# Fitting a nanobody to the strands and loops of a STAS domain

How do you bind a patch where oily side chains sit beside charges and exposed backbone? Covering hydrocarbon is usually favorable, but burying a polar group carries a cost unless it finds a partner. That was the problem posed by this site on a STAS domain-containing protein from an unclassified Micromonospora. Every complex here was a computer model, and every binding outcome a prediction drawn from such models.

The target sequence: MEERSDRIDVQVSVGDQAVQVRVAGEVDIATVAVFRSALWSAPARPVVQLELSGLRLLSAAGVRALLAAHLRVRGRGGELVVVDPTPVVARVLRATGLHRVMPILEPARVVEAARRAAPADLAVPVRRPPAAPGDLVLAA

The starting binder, a 114-residue nanobody: QVQLVESGGGLVQAEGSLRLSCLVSGDVFGVYFMGWYRQAPGKQREFVARIFGTGRTNYADSVRGRFTISKDNSKKTLYLQMGSLQPEDTAVYYCRLESLRSYWGQGTQVTVSS

In silico complex, binder last:
């Protein structure tokens, strides 16, 4: 399902154990309804992956909606995970304390953690190989 | 290359205990959760327990209070402590790791005799 306006684009991809909600553009008082609708209408899965690499703005209204979504997902036993927030949005998440409330994954931080866990001689960026058949299928 | 290898299965009497282990080899990026699933003969694979990267856990109702999932990040190992085992717990138990991709282990047989 794709929802789009001049200022926000939302794409939802549903997997077996995770639903990805990719949000690009701006989340503010004028667009937050689209953001909220996408999060609320997404099928329930253990993981909600909120992909924010294209999000340029997250206002106070957006922060409140994100916290509400987090609480809703936690309430049904799941985890909402923020992936690749832009530097601007990442600063908002830290300033509002949401970084202490929900997991945030960033490629550089994950690669660095993997490098530190491995023997030092071969510290290279780790990219996941393609999934085996069936690993990406939606729930039956 | 990521691989999951289960161990610790076997034959145990009812009311007994077992501890399953799942060793993760290879480099894994962005783990959302790890978990245990099981499949009894003639039945579909079913969820048993999961532990999120945050440490939060979920359990199937049929095992709540009897099974405990845990992990040891330094050993790259997931555990399932199974207590008060009953014949209906008999199944092949599979380890799962969920990241951007799903990974499954080969399974370990648990048989609970009366």
């Amino acid at each position: 399902m794709e929802e789009r306006s001049d200022r926000i684009d939302v794409q939802v991809s549903v997997g077996d154990q995770a639903v990805q909600v990719r949000v690009a553009g701006e989340v503010d008082i004028a667009t937050v309804a689209v953001f909220r609708s996408a999060l609320w209408s997404a099928p329930a899965r253990p993981v909600v992956q909120l992909e924010l690499s294209g999000l340029r703005l997250l206002s106070a209204a957006g922060v409140r909606a994100l916290l509400a979504a987090h609480l809703r997902v936690r309430g049904r036993g799941g985890e909402l995970v923020v992936v690749d927030p832009t530097p601007v949005v990442a600063r908002v998440l830290r300033a509002t304390g949401l970084h202490r409330v929900m997991p945030i994954l960033e490629p550089a931080r994950v690669v660095e953690a993997a490098r530190r866990a491995a023997p030092a001689d071969l510290a290279v960026p780790v990219r996941r190989p393609p999934a085996a058949p069936g690993d990406l299928v939606l729930a039956a | 290359q990521v691989q999951l290898v289960e161990s610790g299965g076997g034959l145990v009497q009812a009311e007994g205990s077992l501890r399953l282990s799942c060793l993760v080899s290879g480099d894994v990026f962005g783990v959302y959760f790890m978990g245990w699933y099981r499949q009894a003969p003639g039945k579909q694979r079913e969820f048993v327990a999961r532990i999120f990267g945050t440490g939060r856990t979920n359990y199937a109702d049929s095992v709540r209070g009897r099974f405990t999932i845990s992990k040891d990040n330094s050993k790259k190992t997931l555990y399932l402590q199974m207590g008060s085992l009953q014949p209906e717990d008999t199944a092949v138990y599979y380890c799962r790791l969920e990241s951007l991709r799903s990974y499954w282990g080969q399974g370990t047989q648990v048989t609970v005799s009366s």

Numbering runs sequentially along each chain, without an antibody scheme. Every change was made to the binder, on top of the best design so far, called the incumbent.

Design 1. F33L shrank a CDR1 residue resting on the target's Q17 and V47. R56L removed a CDR2 arginine that lay against the target's R74, formed a salt bridge with E79 and hydrogen-bonded to the G78 backbone. For this binder, the pair was predicted to hinder binding severely. No reliable pose emerged. Leucine can make neither polar link, a plausible cost, though F33L may have contributed.

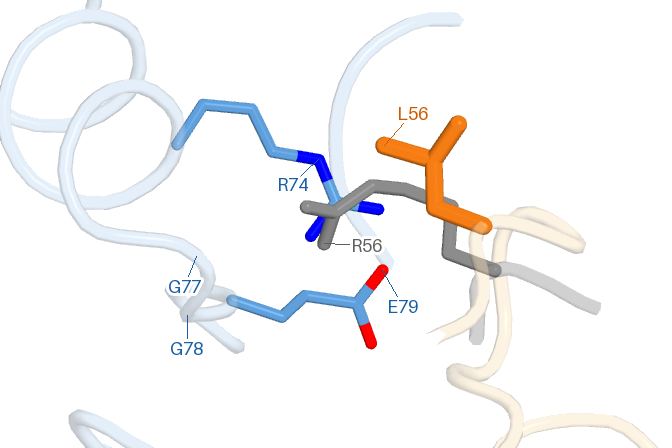
R56L beside target R74, G77, G78 and E79, with the old side chain gray, the new one orange and target residues blue. These views use one predicted model apiece and draw its polar contacts as dashes; the text goes by what most predictions agree on, which may be fewer bonds.

Design 2. F29Y added a hydroxyl to a ring touching the target's P107, V110 and R128. R50N shortened a side chain lying on target P46, and T54A removed a hydrogen bond to target E79. With these changes, predicted affinity fell sharply. The model could not place the binder with confidence, perhaps because CDR2 had given up two footholds.

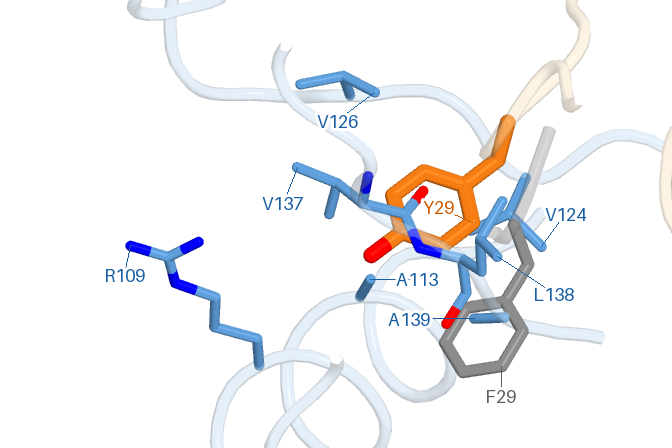
F29Y, with target residues including R109, A113, V124 and V126.

Design 3. F52M replaced a CDR2 ring spanning the target's P46, G78 and E79, while L100A trimmed a CDR3 residue without a lasting contact. This variant's modeled grip was far looser than before, and its position was uncertain. F52M was the likelier culprit, since a flat ring can cover glycine backbone more broadly than methionine can.

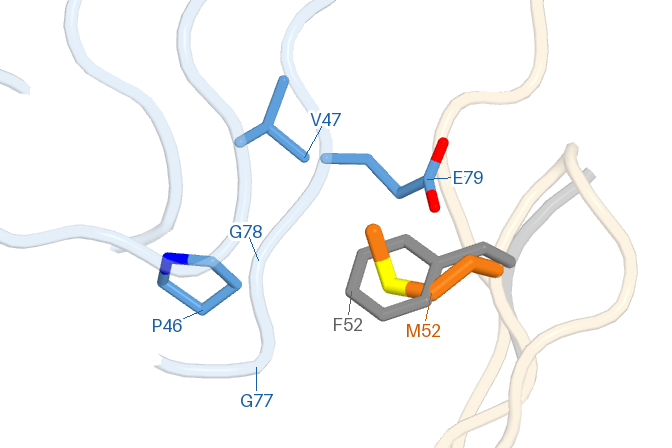
F52M, overlaid on the earlier pose, with target P46, V47, G77, G78 and E79.

Design 4. G30W added bulk where glycine had grazed the target's L105. F52I and R56S replaced the ring over target P46 and the arginine paired with target E79. Together they were predicted to hinder binding badly. Without a dependable pose, crowding by tryptophan could not be separated from lost CDR2 contacts.

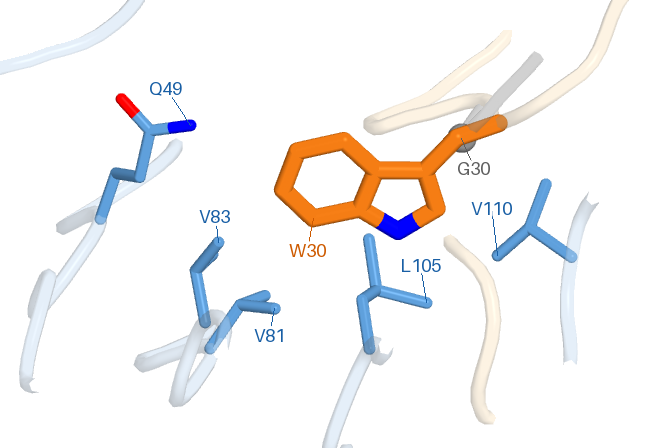
G30W, overlaid on the earlier pose, with target Q49, V81, V83, L105 and V110.

Design 5. Y32F took the hydroxyl off a CDR1 ring touching the target's V47, Q49, V81 and L105, and F33M swapped the ring on target Q17 and V47 for a flexible chain. Predicted affinity rose, making this the incumbent. In a shifted pose, F32 lay on the target's V81, V83 and L105, and M33 on its P46 and V47. Binder V31 gained target L105 and binder G53 a backbone hydrogen bond to target E79, although binder N58 lost its bond to target G77. The new pair probably fitted this oily strand surface more comfortably, but neither change was tested alone.

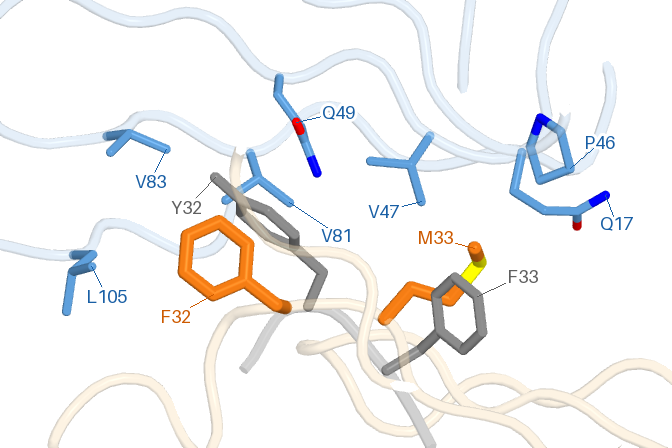
Y32F and F33M among target Q17, P46, V47, Q49, V81, V83 and L105.

Design 6. F52K put a charge in place of the ring covering the target's P46, V47, G78 and E79. S99N altered a residue whose backbone bonded to target Q49, and R101I one that brushed target P133 and G134. The computed grip was much looser than the incumbent's, with no convincing pose. Lysine might seem a partner for the target's E79, but it probably could not replace the ring's packing.

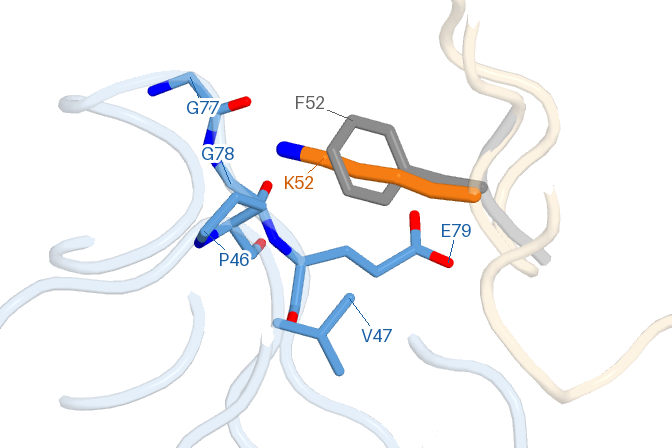
F52K, overlaid on the earlier pose, with target P46, V47, G77, G78 and E79.

Design 7. F32A removed the ring on the target's V81, V83 and L105. N58Y and S102A changed residues in glancing contact with target G77 and D135, respectively. For this binder, the trio was predicted to be a major hindrance. No pose could be trusted, but alanine was probably too short to cover the hydrophobic patch.

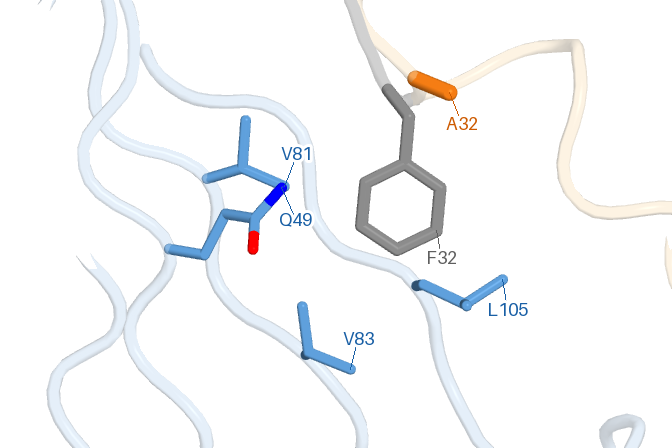
F32A, overlaid on the earlier pose, with target Q49, V81, V83 and L105.

Design 8. R56S shortened the arginine linked to the target's G78 and E79, and S99R enlarged the residue backbone-bonded to target Q49. Modeled affinity dropped steeply. As the binder shifted, S56 hydrogen-bonded to target R74 and R99 kept the backbone bond, but both of R56's polar links vanished. Binder L100 also lost contact with target Q20 and Q49. Relieving the like-charge encounter with target R74 apparently did not repay those losses.

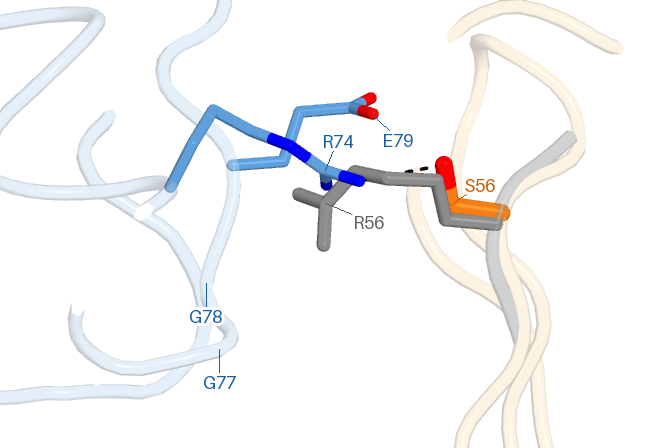
R56S beside target R74, G77, G78 and E79.

Design 9. R50H replaced an arginine that now hydrogen-bonded to the target's Q17 as well as lying on P46. Y103S changed a residue with no consistent target contact. The expected grip was far looser than before, and the model found no credible placement. Histidine may have lacked the reach, though Y103 could have mattered to the nanobody's own structure.

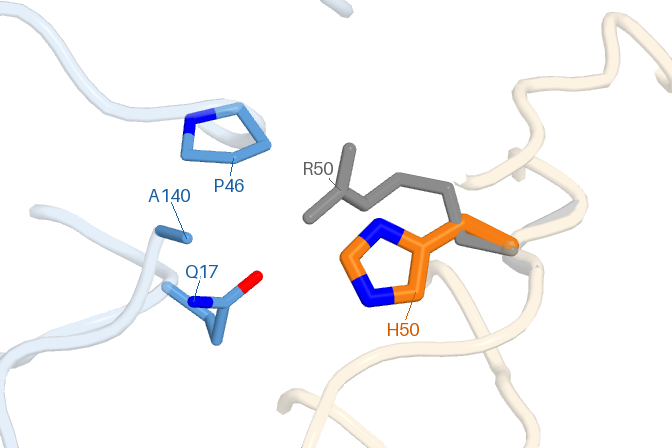
R50H, overlaid on the earlier pose, with target Q17, P46 and A140.

Design 10. M33Y put a ring on the target's P46 and V47, G53T added a branched side chain where the backbone bonded to target E79, and R101N altered a faint contact with target P133 and G134. The combination was predicted to hinder binding heavily. The pose was unresolved, so crowding against the target's strands remained only a guess.

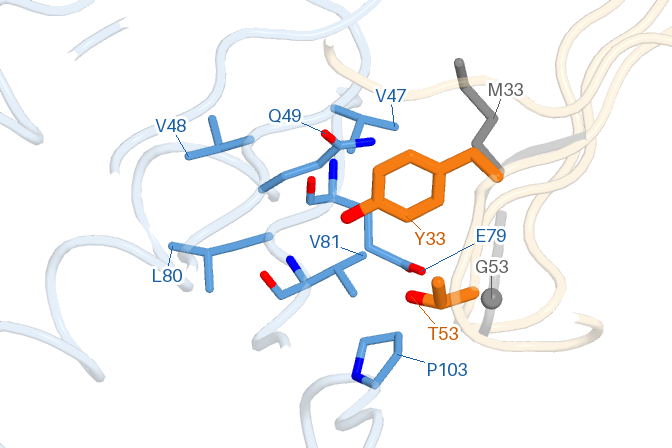
M33Y and G53T, overlaid on the earlier pose, with target residues including V47, Q49, E79 and V81.

Design 11. M33Q and F52I changed two residues packed against the target's P46 and V47, while T54R replaced a threonine that hydrogen-bonded to target E79 and touched P103. Computed affinity fell a long way, leaving no secure pose. Any attraction between arginine and the target's E79 was perhaps outweighed by poorer packing.

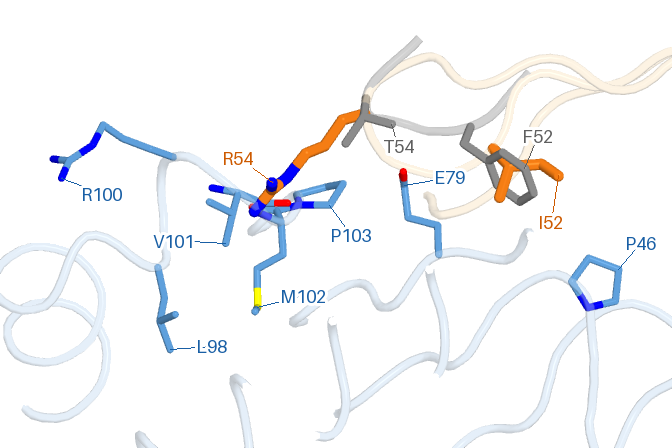
T54R and F52I, overlaid on the earlier pose, with target residues including P46, E79 and P103.

Design 12. V31A trimmed a contact with the target's L105, F32M replaced the ring on its V81, V83 and L105, and S99G stripped the side chain from the residue backbone-bonded to its Q49. The predicted grip was tighter than before, and this became the incumbent. After a shift, M32 spanned the target's V47, Q49, V81 and L105, A31 made only light contact, and G99 kept its bond. Binder M33 and Y37 gained packing on target Q17, and binder L100 on target P107, while M33 left target P46 and two CDR2 backbone bonds to target E79 disappeared. Position 32 seemed to need hydrophobic reach more than a ring.

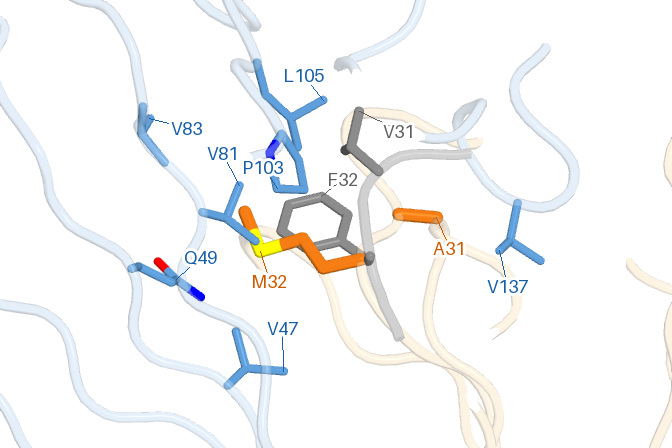
F32M and V31A with target residues including V47, Q49, V81 and L105.

Design 13. F29E put an acid in place of a ring on the target's P107, V110 and V111. A31V restored valine where alanine had skimmed target L105, L136 and V137. R96F removed a CDR3 arginine that touched target Q17 and formed a salt bridge with D16. The set was predicted to help binding, and it became the incumbent. The pose shifted, with E29 only grazing target A108 and V31 holding no regular contact. F96 lay on target Q17, and binder M33 regained target P46. The contacts did not readily explain the gain, but neither the old ring nor that salt bridge appeared essential.

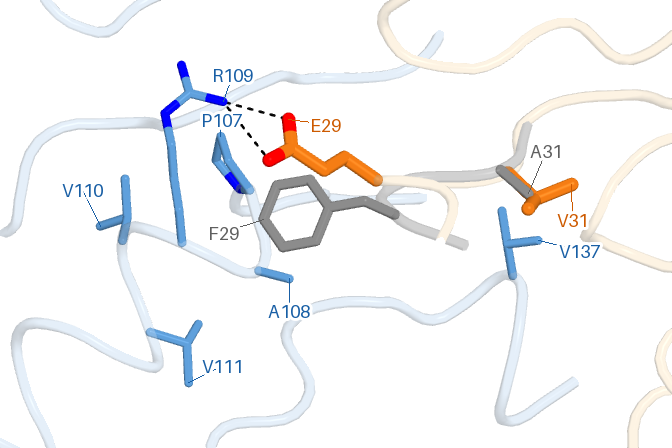
F29E and A31V with target P107, A108, R109, V110, V111 and V137.

Design 14. E29I changed the residue grazing the target's A108, and R56K the arginine linked to its G78 and E79. E98R reversed the charge of a residue that touched target A18 and hydrogen-bonded to Q49. Predicted affinity plunged, and the binder took a different pose. I29, K56 and R98 packed on the target's V111, G77 and A18, respectively, but the old side chains' polar links were gone. Positive charge alone seemed a poor substitute for arginine's geometry at 56.

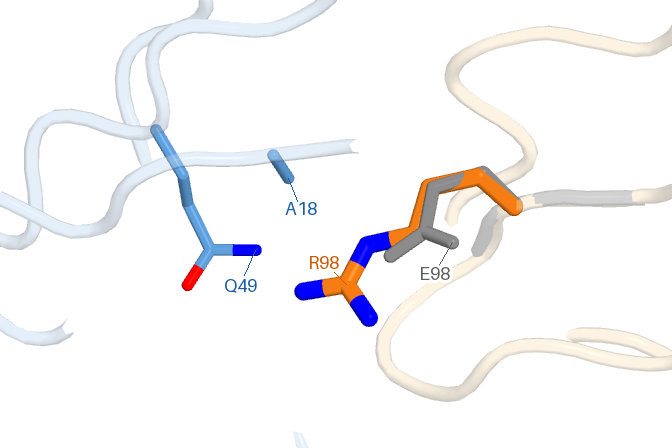
E98R with target A18 and Q49, the old binder overlaid on the new pose.

Design 15. E29F brought back the ring where glutamate brushed the target's A108, and V31Y enlarged a residue lacking a stable contact. The modeled grip was far looser than before. In a shifted pose, F29 recovered the target's P107, V110 and V111, and Y31 reached its L136. The added contacts did not explain the loss, though two bulky rings may have unsettled CDR1.

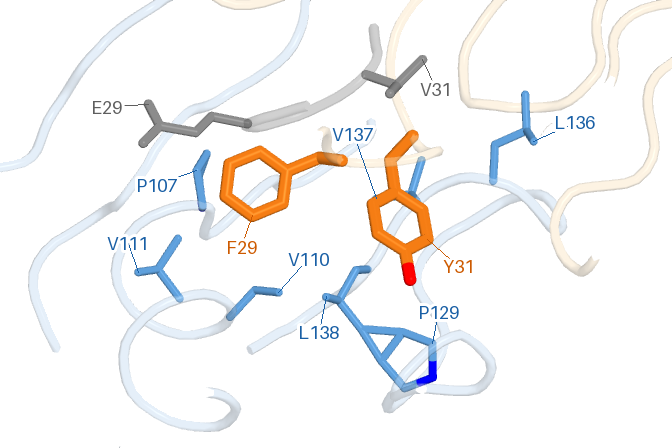
V31Y and E29F with target residues including P107, V110, V111 and L136, the old binder overlaid on the new pose.

Design 16. R50I replaced the arginine on the target's P46, F52Y added a hydroxyl to the ring covering its P46, V47 and G77 through E79, and G53S altered a glycine just touching its L136 and V137. These changes were predicted to hinder binding greatly. The pose shifted and S53 had no lasting contact, yet I50 still touched target P46, and Y52 kept its packing while adding hydrogen bonds to the target's P46 and G77 backbone. The contacts left this result unexplained.

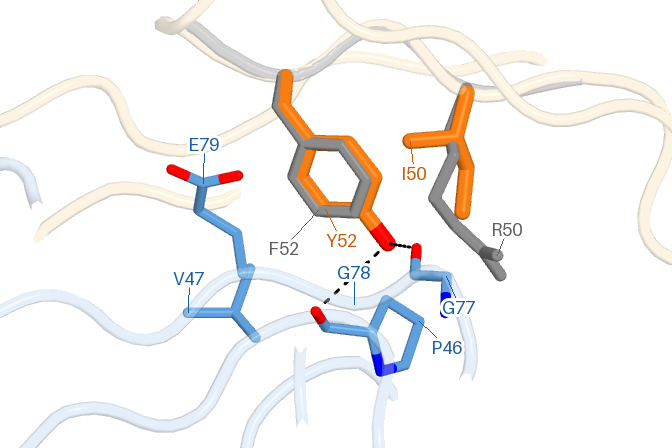
F52Y and R50I with target P46, V47, G77, G78 and E79, the old binder overlaid on the new pose.

Design 13 was the best overall, with a confidently modeled interface and far better predicted binding than the start. It carried five net changes: F29E, Y32M, F33M, R96F and S99G.

The final sequence: QVQLVESGGGLVQAEGSLRLSCLVSGDVEGVMMMGWYRQAPGKQREFVARIFGTGRTNYADSVRGRFTISKDNSKKTLYLQMGSLQPEDTAVYYCFLEGLRSYWGQGTQVTVSS

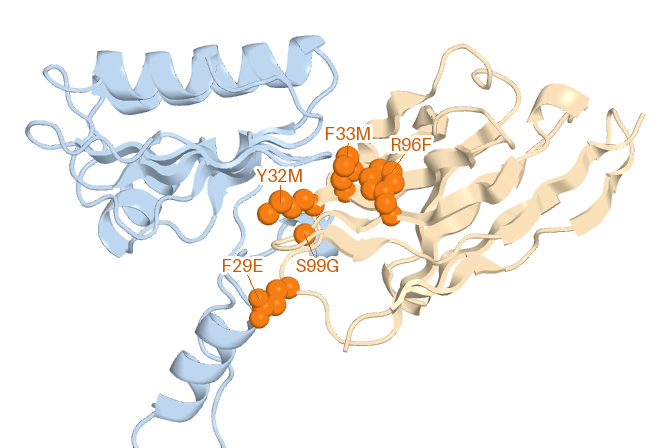
The whole final complex, with the target pale blue, the binder pale orange and side chains that differ from the start as orange spheres.

So what did this target want? The predictions favored long, flexible hydrophobes in CDR1: binder M32 over the target's V47, V81 and L105, and M33 over its Q17, P46 and V47. In CDR2 they favored phenylalanine at 52 across the target's P46 and G77 through E79, threonine at 54 to hydrogen-bond with its E79, and arginine at 56 to engage both E79 and the G78 backbone. Binder R50 on target P46 and N58 bonded to target G77 completed that side. Elsewhere, binder Y37 and F96 met target Q17, while binder E98 and the G99 backbone bonded to target Q49.

The predictions argued against cutting position 32 down to alanine, putting rings at both 29 and 31, or disturbing CDR2, since every design that replaced R50, F52, T54 or R56 fared much worse. Because changes always came in groups, those preferences were inferences rather than tests of single residues.